# Side-chain swaps in a minibinder against a Simkania protein

This site asks a binder to pair with charged side chains and exposed backbone while covering the nonpolar proline, valine and leucine residues scattered among them. Polar groups give up water when buried, so a good fit has to be chemical as well as geometric. The target is the Type I restriction enzyme R protein N-terminal domain-containing protein from Simkania, and the sequence used may represent one domain of it.

Target sequence: MESSPLSKRREIFDPIRQKWLVATPEEIVRQKCIAYLIEKCQFPQEVITLEKKLSELPHLAERKQKLPERRLDLLCFGPQLAFPLLLIECKAVPLQEKMLSQVWGYNSFVNAPFVALVNDRQLSFSWEENGETRYRDFIPPYQELIAACKK

Starting minibinder, 75 residues: MTREEKIKLYKKVKEVLKKAGIPSDYYLKAAGKKIEEFSDKELYEVLTAMLLRRGDFLKDNHPEIVKELKKVYNE

All structures and binding effects here are model predictions, and experiments might show something different. Each candidate is compared with the working design, meaning the best one so far. Residues belong to the binder unless marked as the target's.

## 1. R54→I

R54, in helix 3, hydrogen-bonds to the backbone of target I16. With R54→I, the binder is predicted to bind less tightly, and the swap is dropped. Isoleucine only grazes target I16, and neighboring R53 loses its hydrogen bonds to target E46 and T49. The inability of a hydrocarbon side chain to donate hydrogen bonds is the likely cause.

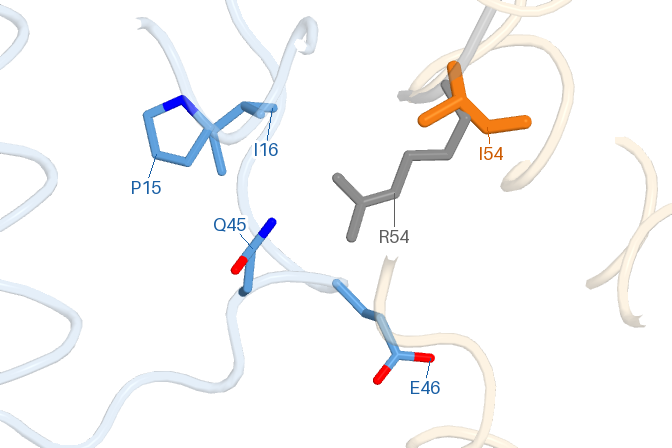
R54→I beside target P15, I16, Q45 and E46, with the old side chain gray, the new one orange and target residues blue. Here and below, any dashes link polar atoms that lie close in one sampled model; some don't hold up in repeat predictions, and the text doesn't count them.

## 2. D56→E

D56, in helix 3, rests against target R17 and K19. Carrying D56→E, the binder is expected to attach far less firmly. No reliable placement on the target emerges. Since the charge is unchanged, the extra methylene may put the carboxylate out of position beside these basic residues.

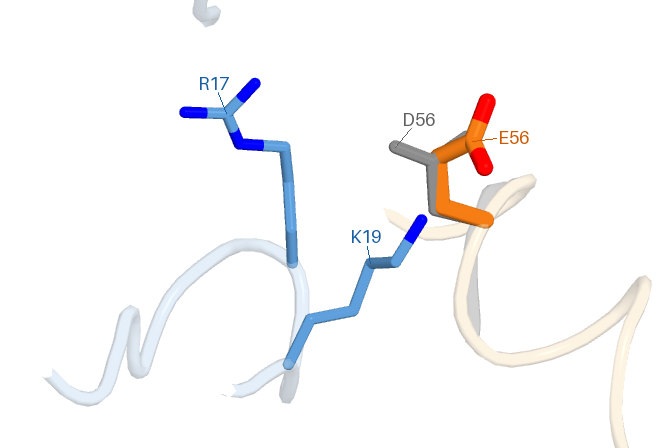
D56→E laid onto the earlier design's pose, near target R17 and K19.

## 3. D25→N

D25, in helix 2, hydrogen-bonds through its backbone to target E46. According to the prediction, D25→N makes the binder much worse at holding the target. The bound arrangement becomes uncertain. Asparagine has the same backbone, so the effect may be indirect, perhaps through loss of a negative charge that steadies the start of the helix.

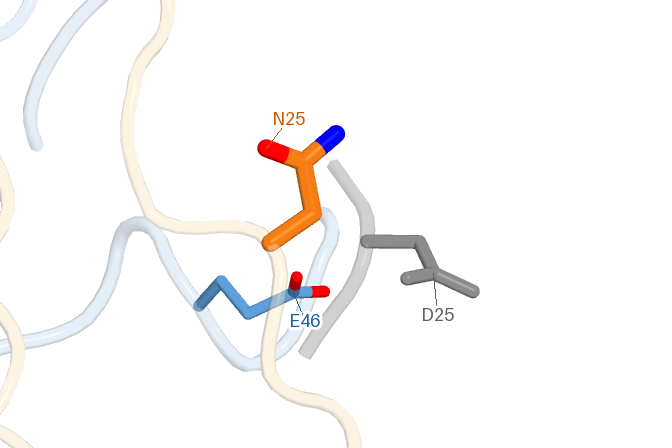
D25→N laid onto the earlier design's pose, near target E46.

## 4. D56→Q

The working design still has D56 against target R17 and K19. With D56→Q, modelled binding is far weaker. Again the binder has no dependable position. Glutamine lacks the charge and shares glutamate's length, so the two swaps together suggest that a short acid suits this spot.

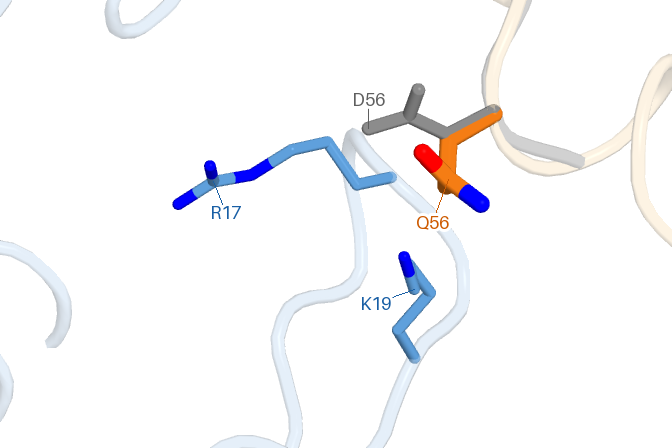
D56→Q laid onto the earlier design's pose, near target R17 and K19.

## 5. P23→R

P23, in the loop before helix 2, lies against target Q45. Carrying P23→R, the binder is predicted to attach much less firmly. Arginine merely brushes target E46, D25 comes close to that like-charged residue, and Y26 loses its hydrogen bond to target Y142. Proline's rigidity probably helps keep this segment aligned.

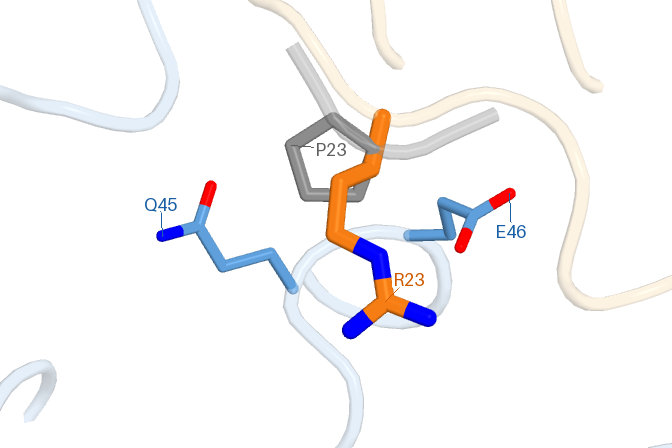
P23→R with target Q45 and E46.

## 6. R53→N

R53, in helix 3, contacts target V47, I48, T49 and F77, and hydrogen-bonds to target T49 and the backbone of target E46. According to the prediction, R53→N makes the binder far better at holding the target, and this candidate becomes the working design.

Asparagine sits against target E46, and its reduced contact does not by itself explain the gain. One possibility is that a small neutral side chain avoids the cost of burying a bulky charge among largely nonpolar residues.

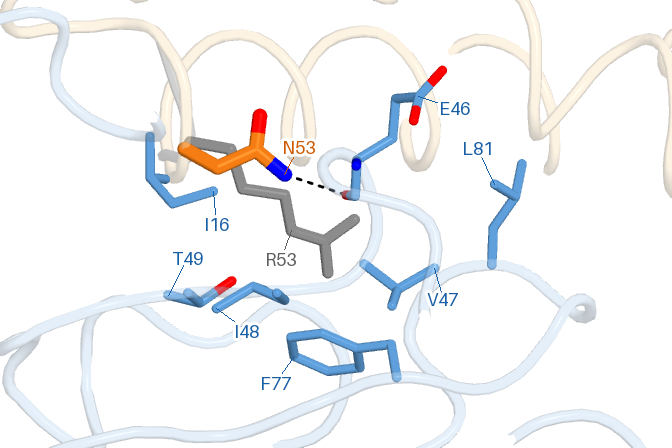
R53→N with target I16, E46, V47, I48, T49, F77 and L81.

## 7. R54→F

In the new working design, R54 hydrogen-bonds to target Q45 and the backbone of target P15 and I16. With R54→F, the binder is computed to bind far less tightly. Phenylalanine only skims target E46, and the S24 backbone loses its bond to that residue. As with isoleucine, the missing hydrogen-bond donors are the probable reason.

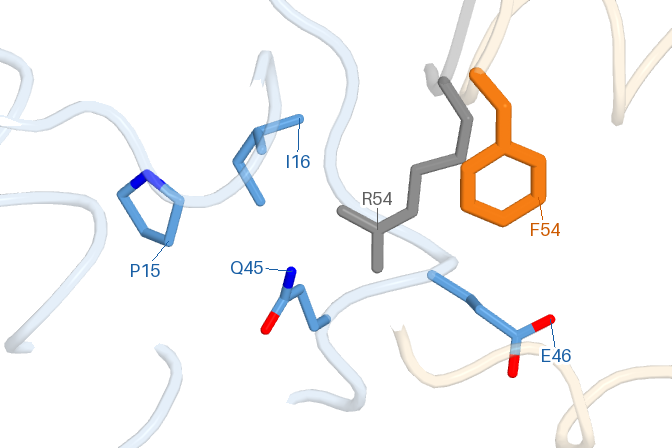
R54→F with target P15, I16, Q45 and E46.

## 8. R54→Y

This swap replaces the same arginine, bonded to target P15, I16 and Q45. Carrying R54→Y, the binder is expected to attach far less firmly. Tyrosine makes only marginal contact with target E46, which P23 now also touches. A hydroxyl on a rigid ring apparently cannot stand in for arginine's flexible reach and spread of donors.

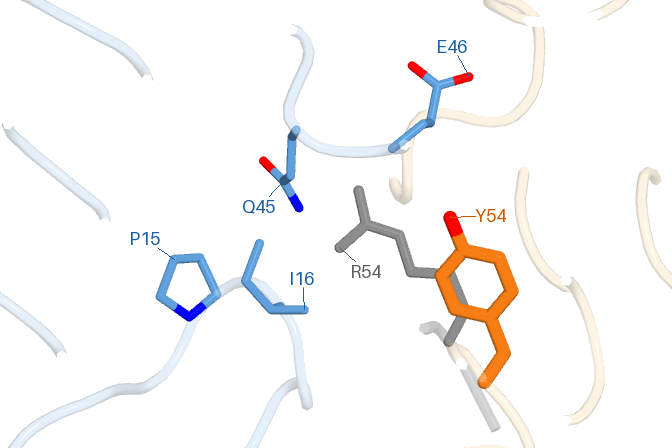
R54→Y with target P15, I16, Q45 and E46.

## 9. Y27→L

Y27, in helix 2, leans on target E46 in the working design. According to the prediction, Y27→L makes the binder much worse at holding the target. Leucine meets target L81 instead, while the hydrogen bonds from S24 to target E46 and from Y26 to target Y142 disappear. The tyrosine may therefore brace its neighbors against the site.

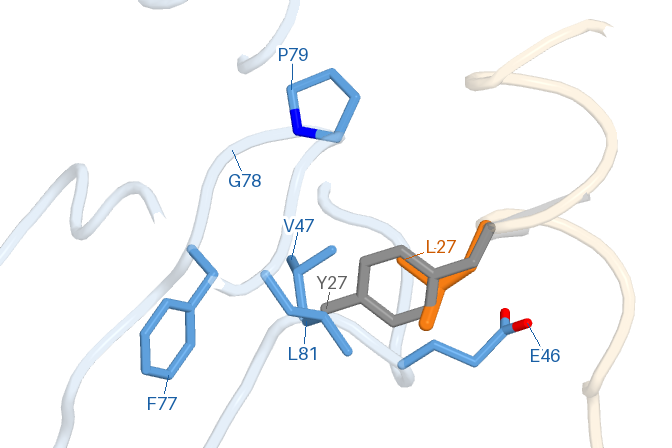
Y27→L with target E46, V47, F77, G78, P79 and L81.

## 10. S24→E

S24, in the loop before helix 2, makes a backbone hydrogen bond to target E46. With S24→E, predicted binding is far weaker. The complex cannot be modelled with confidence. Repulsion between the new carboxylate and target E46 is a plausible cause.

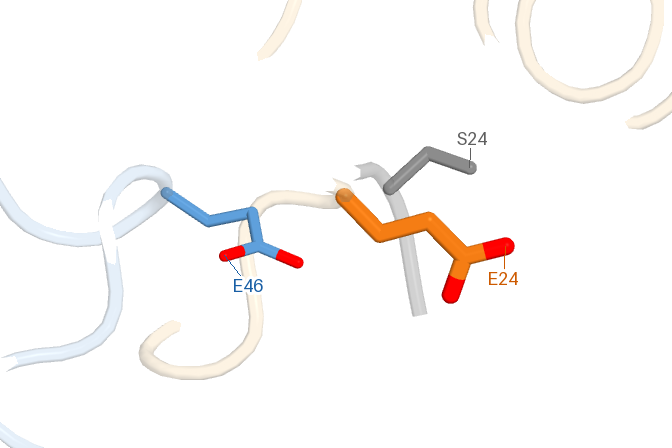
S24→E laid onto the earlier design's pose, near target E46.

## 11. N53→T

N53, carried forward from candidate 6, touches target E46. Carrying N53→T, the binder is expected to attach with about equal firmness, so asparagine stays. Threonine lightly contacts target I16, R17, E46, I48 and T49. Both side chains are small, polar and neutral, which supports the idea that the earlier gain comes from removing arginine.

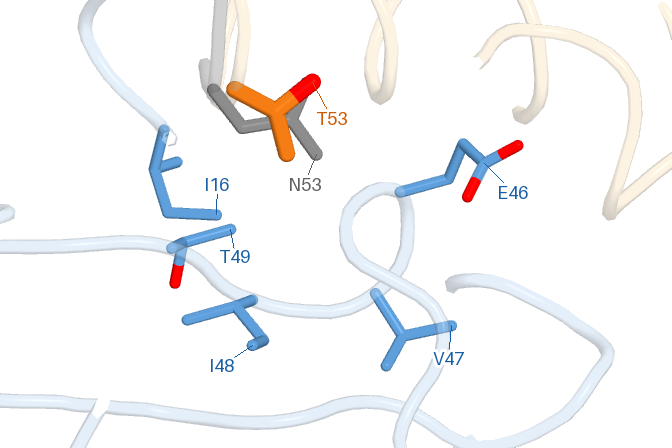
N53→T with target I16, E46, V47, I48 and T49.

## 12. Y27→D

Y27 still lies against target E46. According to the prediction, Y27→D leaves the binder far worse at holding the target. Aspartate finds no lasting contact and the binder shifts, separating Y26 from target P44 and V47 and breaking its backbone bond to target E46. As with leucine, losing the ring probably removes support, and charge repulsion may add to the cost.

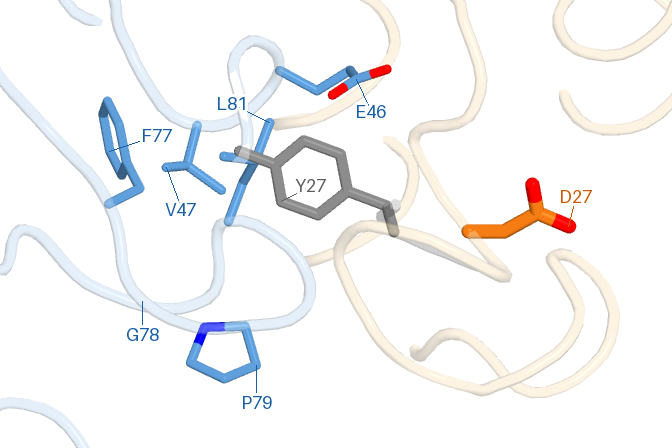
Y27→D with target E46, V47, F77, G78, P79 and L81.

## 13. E45→V

E45, in helix 3, contacts target L81. With E45→V, the binder is predicted to bind less tightly. Valine keeps that contact, while L52 gains one with target L57 and Y26 loses its hydrogen bond to target Y142. The local contacts do not explain the decline, though valine's lower helix propensity could contribute.

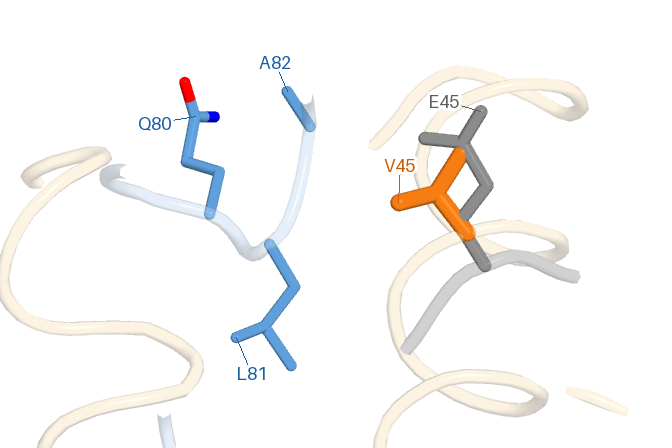
E45→V with target Q80, L81 and A82.

## 14. E42→L

E42, early in helix 3, has no persistent contact with the target. Carrying E42→L, the binder is computed to attach much less firmly. Its placement becomes unreliable, and contacts offer no explanation. The glutamate may matter to the binder's own fold or charge balance.

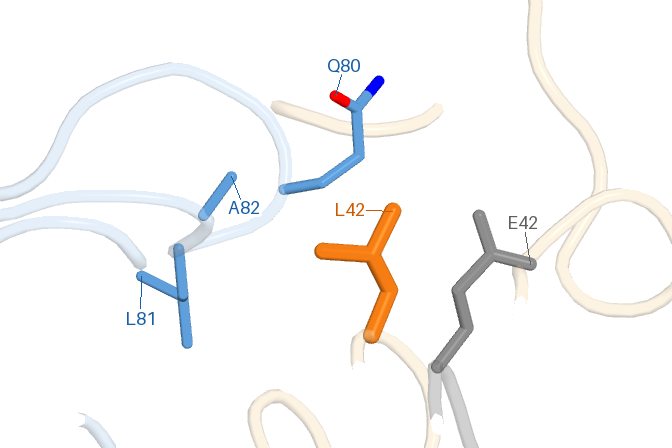
E42→L with target Q80, L81 and A82.

## 15. Y26→L

Y26, in helix 2, nestles among target P44, E46, V47, P79 and Y142. Its hydroxyl bonds to target Y142 and its backbone to target E46. According to the prediction, Y26→L makes the binder far worse at holding the target. Leucine retains the backbone bond but reaches only target P44 and E46. It seems too short to fill the space, and it has no hydroxyl.

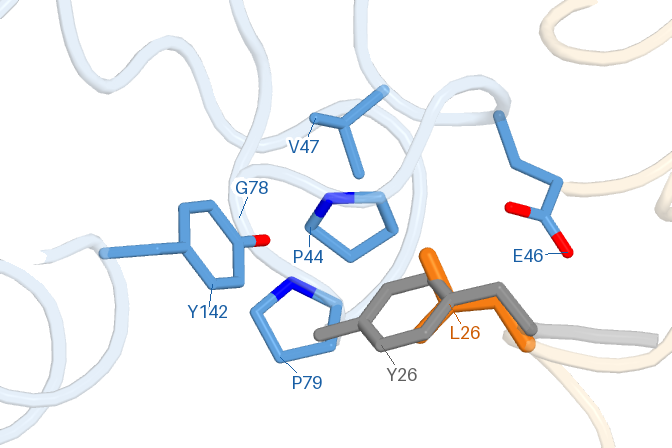
Y26→L with target P44, E46, V47, G78, P79 and Y142.

## 16. F38→I

F38, in the loop before helix 3, does not consistently touch the target. With F38→I, the binder is predicted to bind about as tightly, and phenylalanine stays. Isoleucine also makes no lasting contact, so one hydrophobic residue can probably replace the other here.

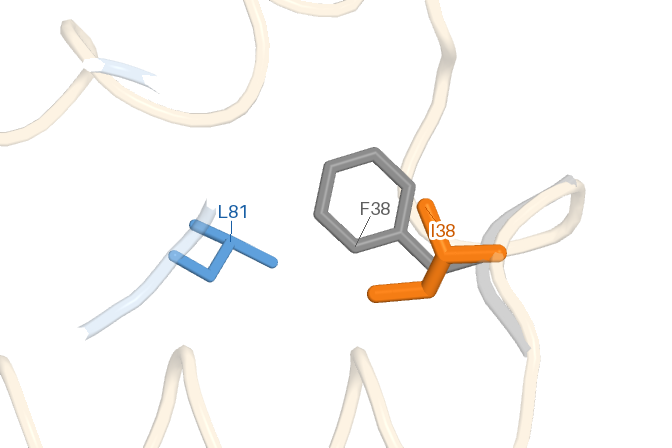
F38→I with target L81.

## 17. L52→M

L52, in helix 3, rests on target K52, E56 and P58. Carrying L52→M, the binder is expected to attach with much the same firmness, and leucine is retained. Methionine keeps target K52 and E56 but loses target P58, while Y73 gains contact with target A61. A similarly sized nonpolar side chain appears to serve equally well.

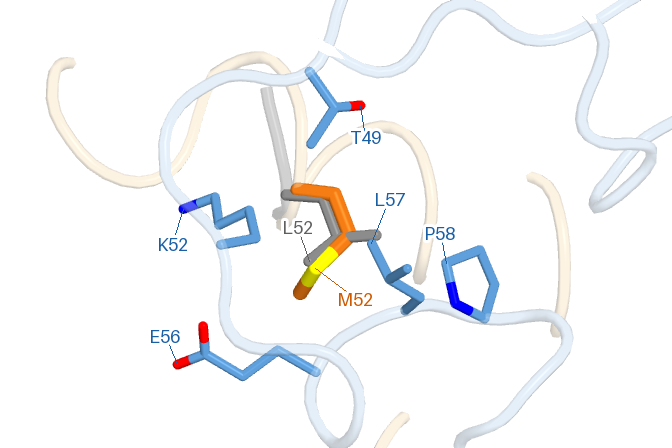
L52→M with target T49, K52, E56, L57 and P58.

## 18. T48→V

T48, in helix 3, sits against target P58. According to the prediction, T48→V makes the binder better at holding the target, and the swap is kept. Valine preserves the contact, and Y27 gains one with target V47. Exchanging a hydroxyl for a methyl retains the branched shape and probably suits the nonpolar proline ring better.

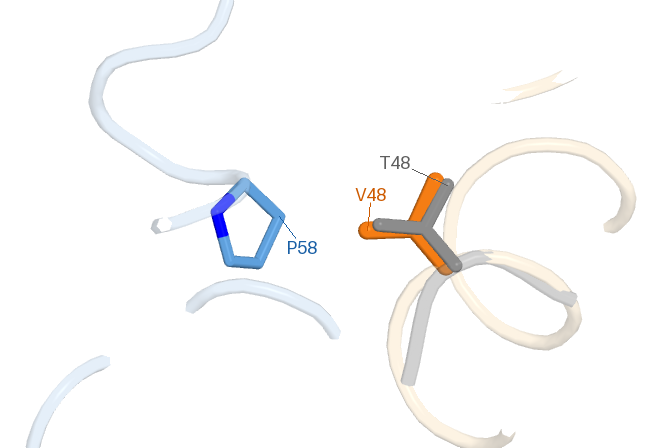
T48→V with target P58.

## The final design

The best design overall carries R53→N + T48→V. It is predicted to bind far better than the starting design, with a confidently modelled interface.

Final sequence: MTREEKIKLYKKVKEVLKKAGIPSDYYLKAAGKKIEEFSDKELYEVLVAMLLNRGDFLKDNHPEIVKELKKVYNE

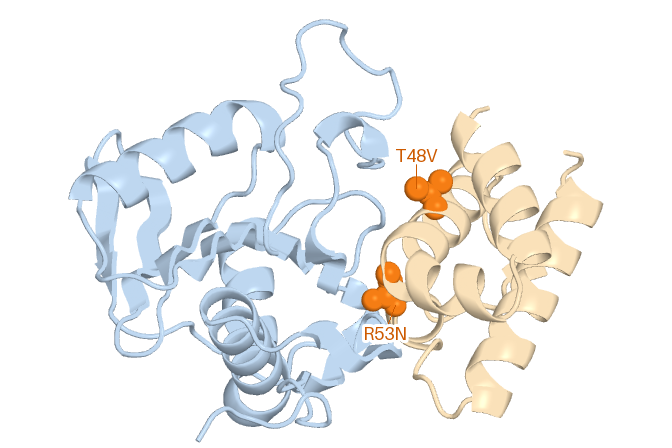
The whole final complex, with the target pale blue, the binder pale orange and the side chains changed by R53→N + T48→V as orange spheres.

## What the target wants from a binder

The predictions favor a binder that meets target E46 with backbone hydrogen bonds from S24, D25 and Y26, apparently supported by a rigid P23. Tyrosine is preferred at both 26 and 27. Y26 reaches across a nonpolar patch to bond with target Y142, and Y27 covers target E46, V47, P79 and L81.

Along helix 3, they favor arginine at 54 to bond with target Q45 and the backbone of target P15 and I16. Position 53 instead suits a small neutral residue, and in the final model N53 bonds to the backbone of target Q45 and I48. A short acid at 56 fits beside target R17 and K19, with D60 adding a salt bridge to that lysine. Nonpolar side chains suit the area around target P58: valine at 48, and leucine or methionine at 52.

The predictions disfavor arginine at 23 or 53, an acid at 24 or 27, leucine in place of either tyrosine, nonpolar or aromatic residues at 54, and longer side chains at 56. They also favor keeping D25, E42 and E45, although direct contacts do not show why those side chains matter.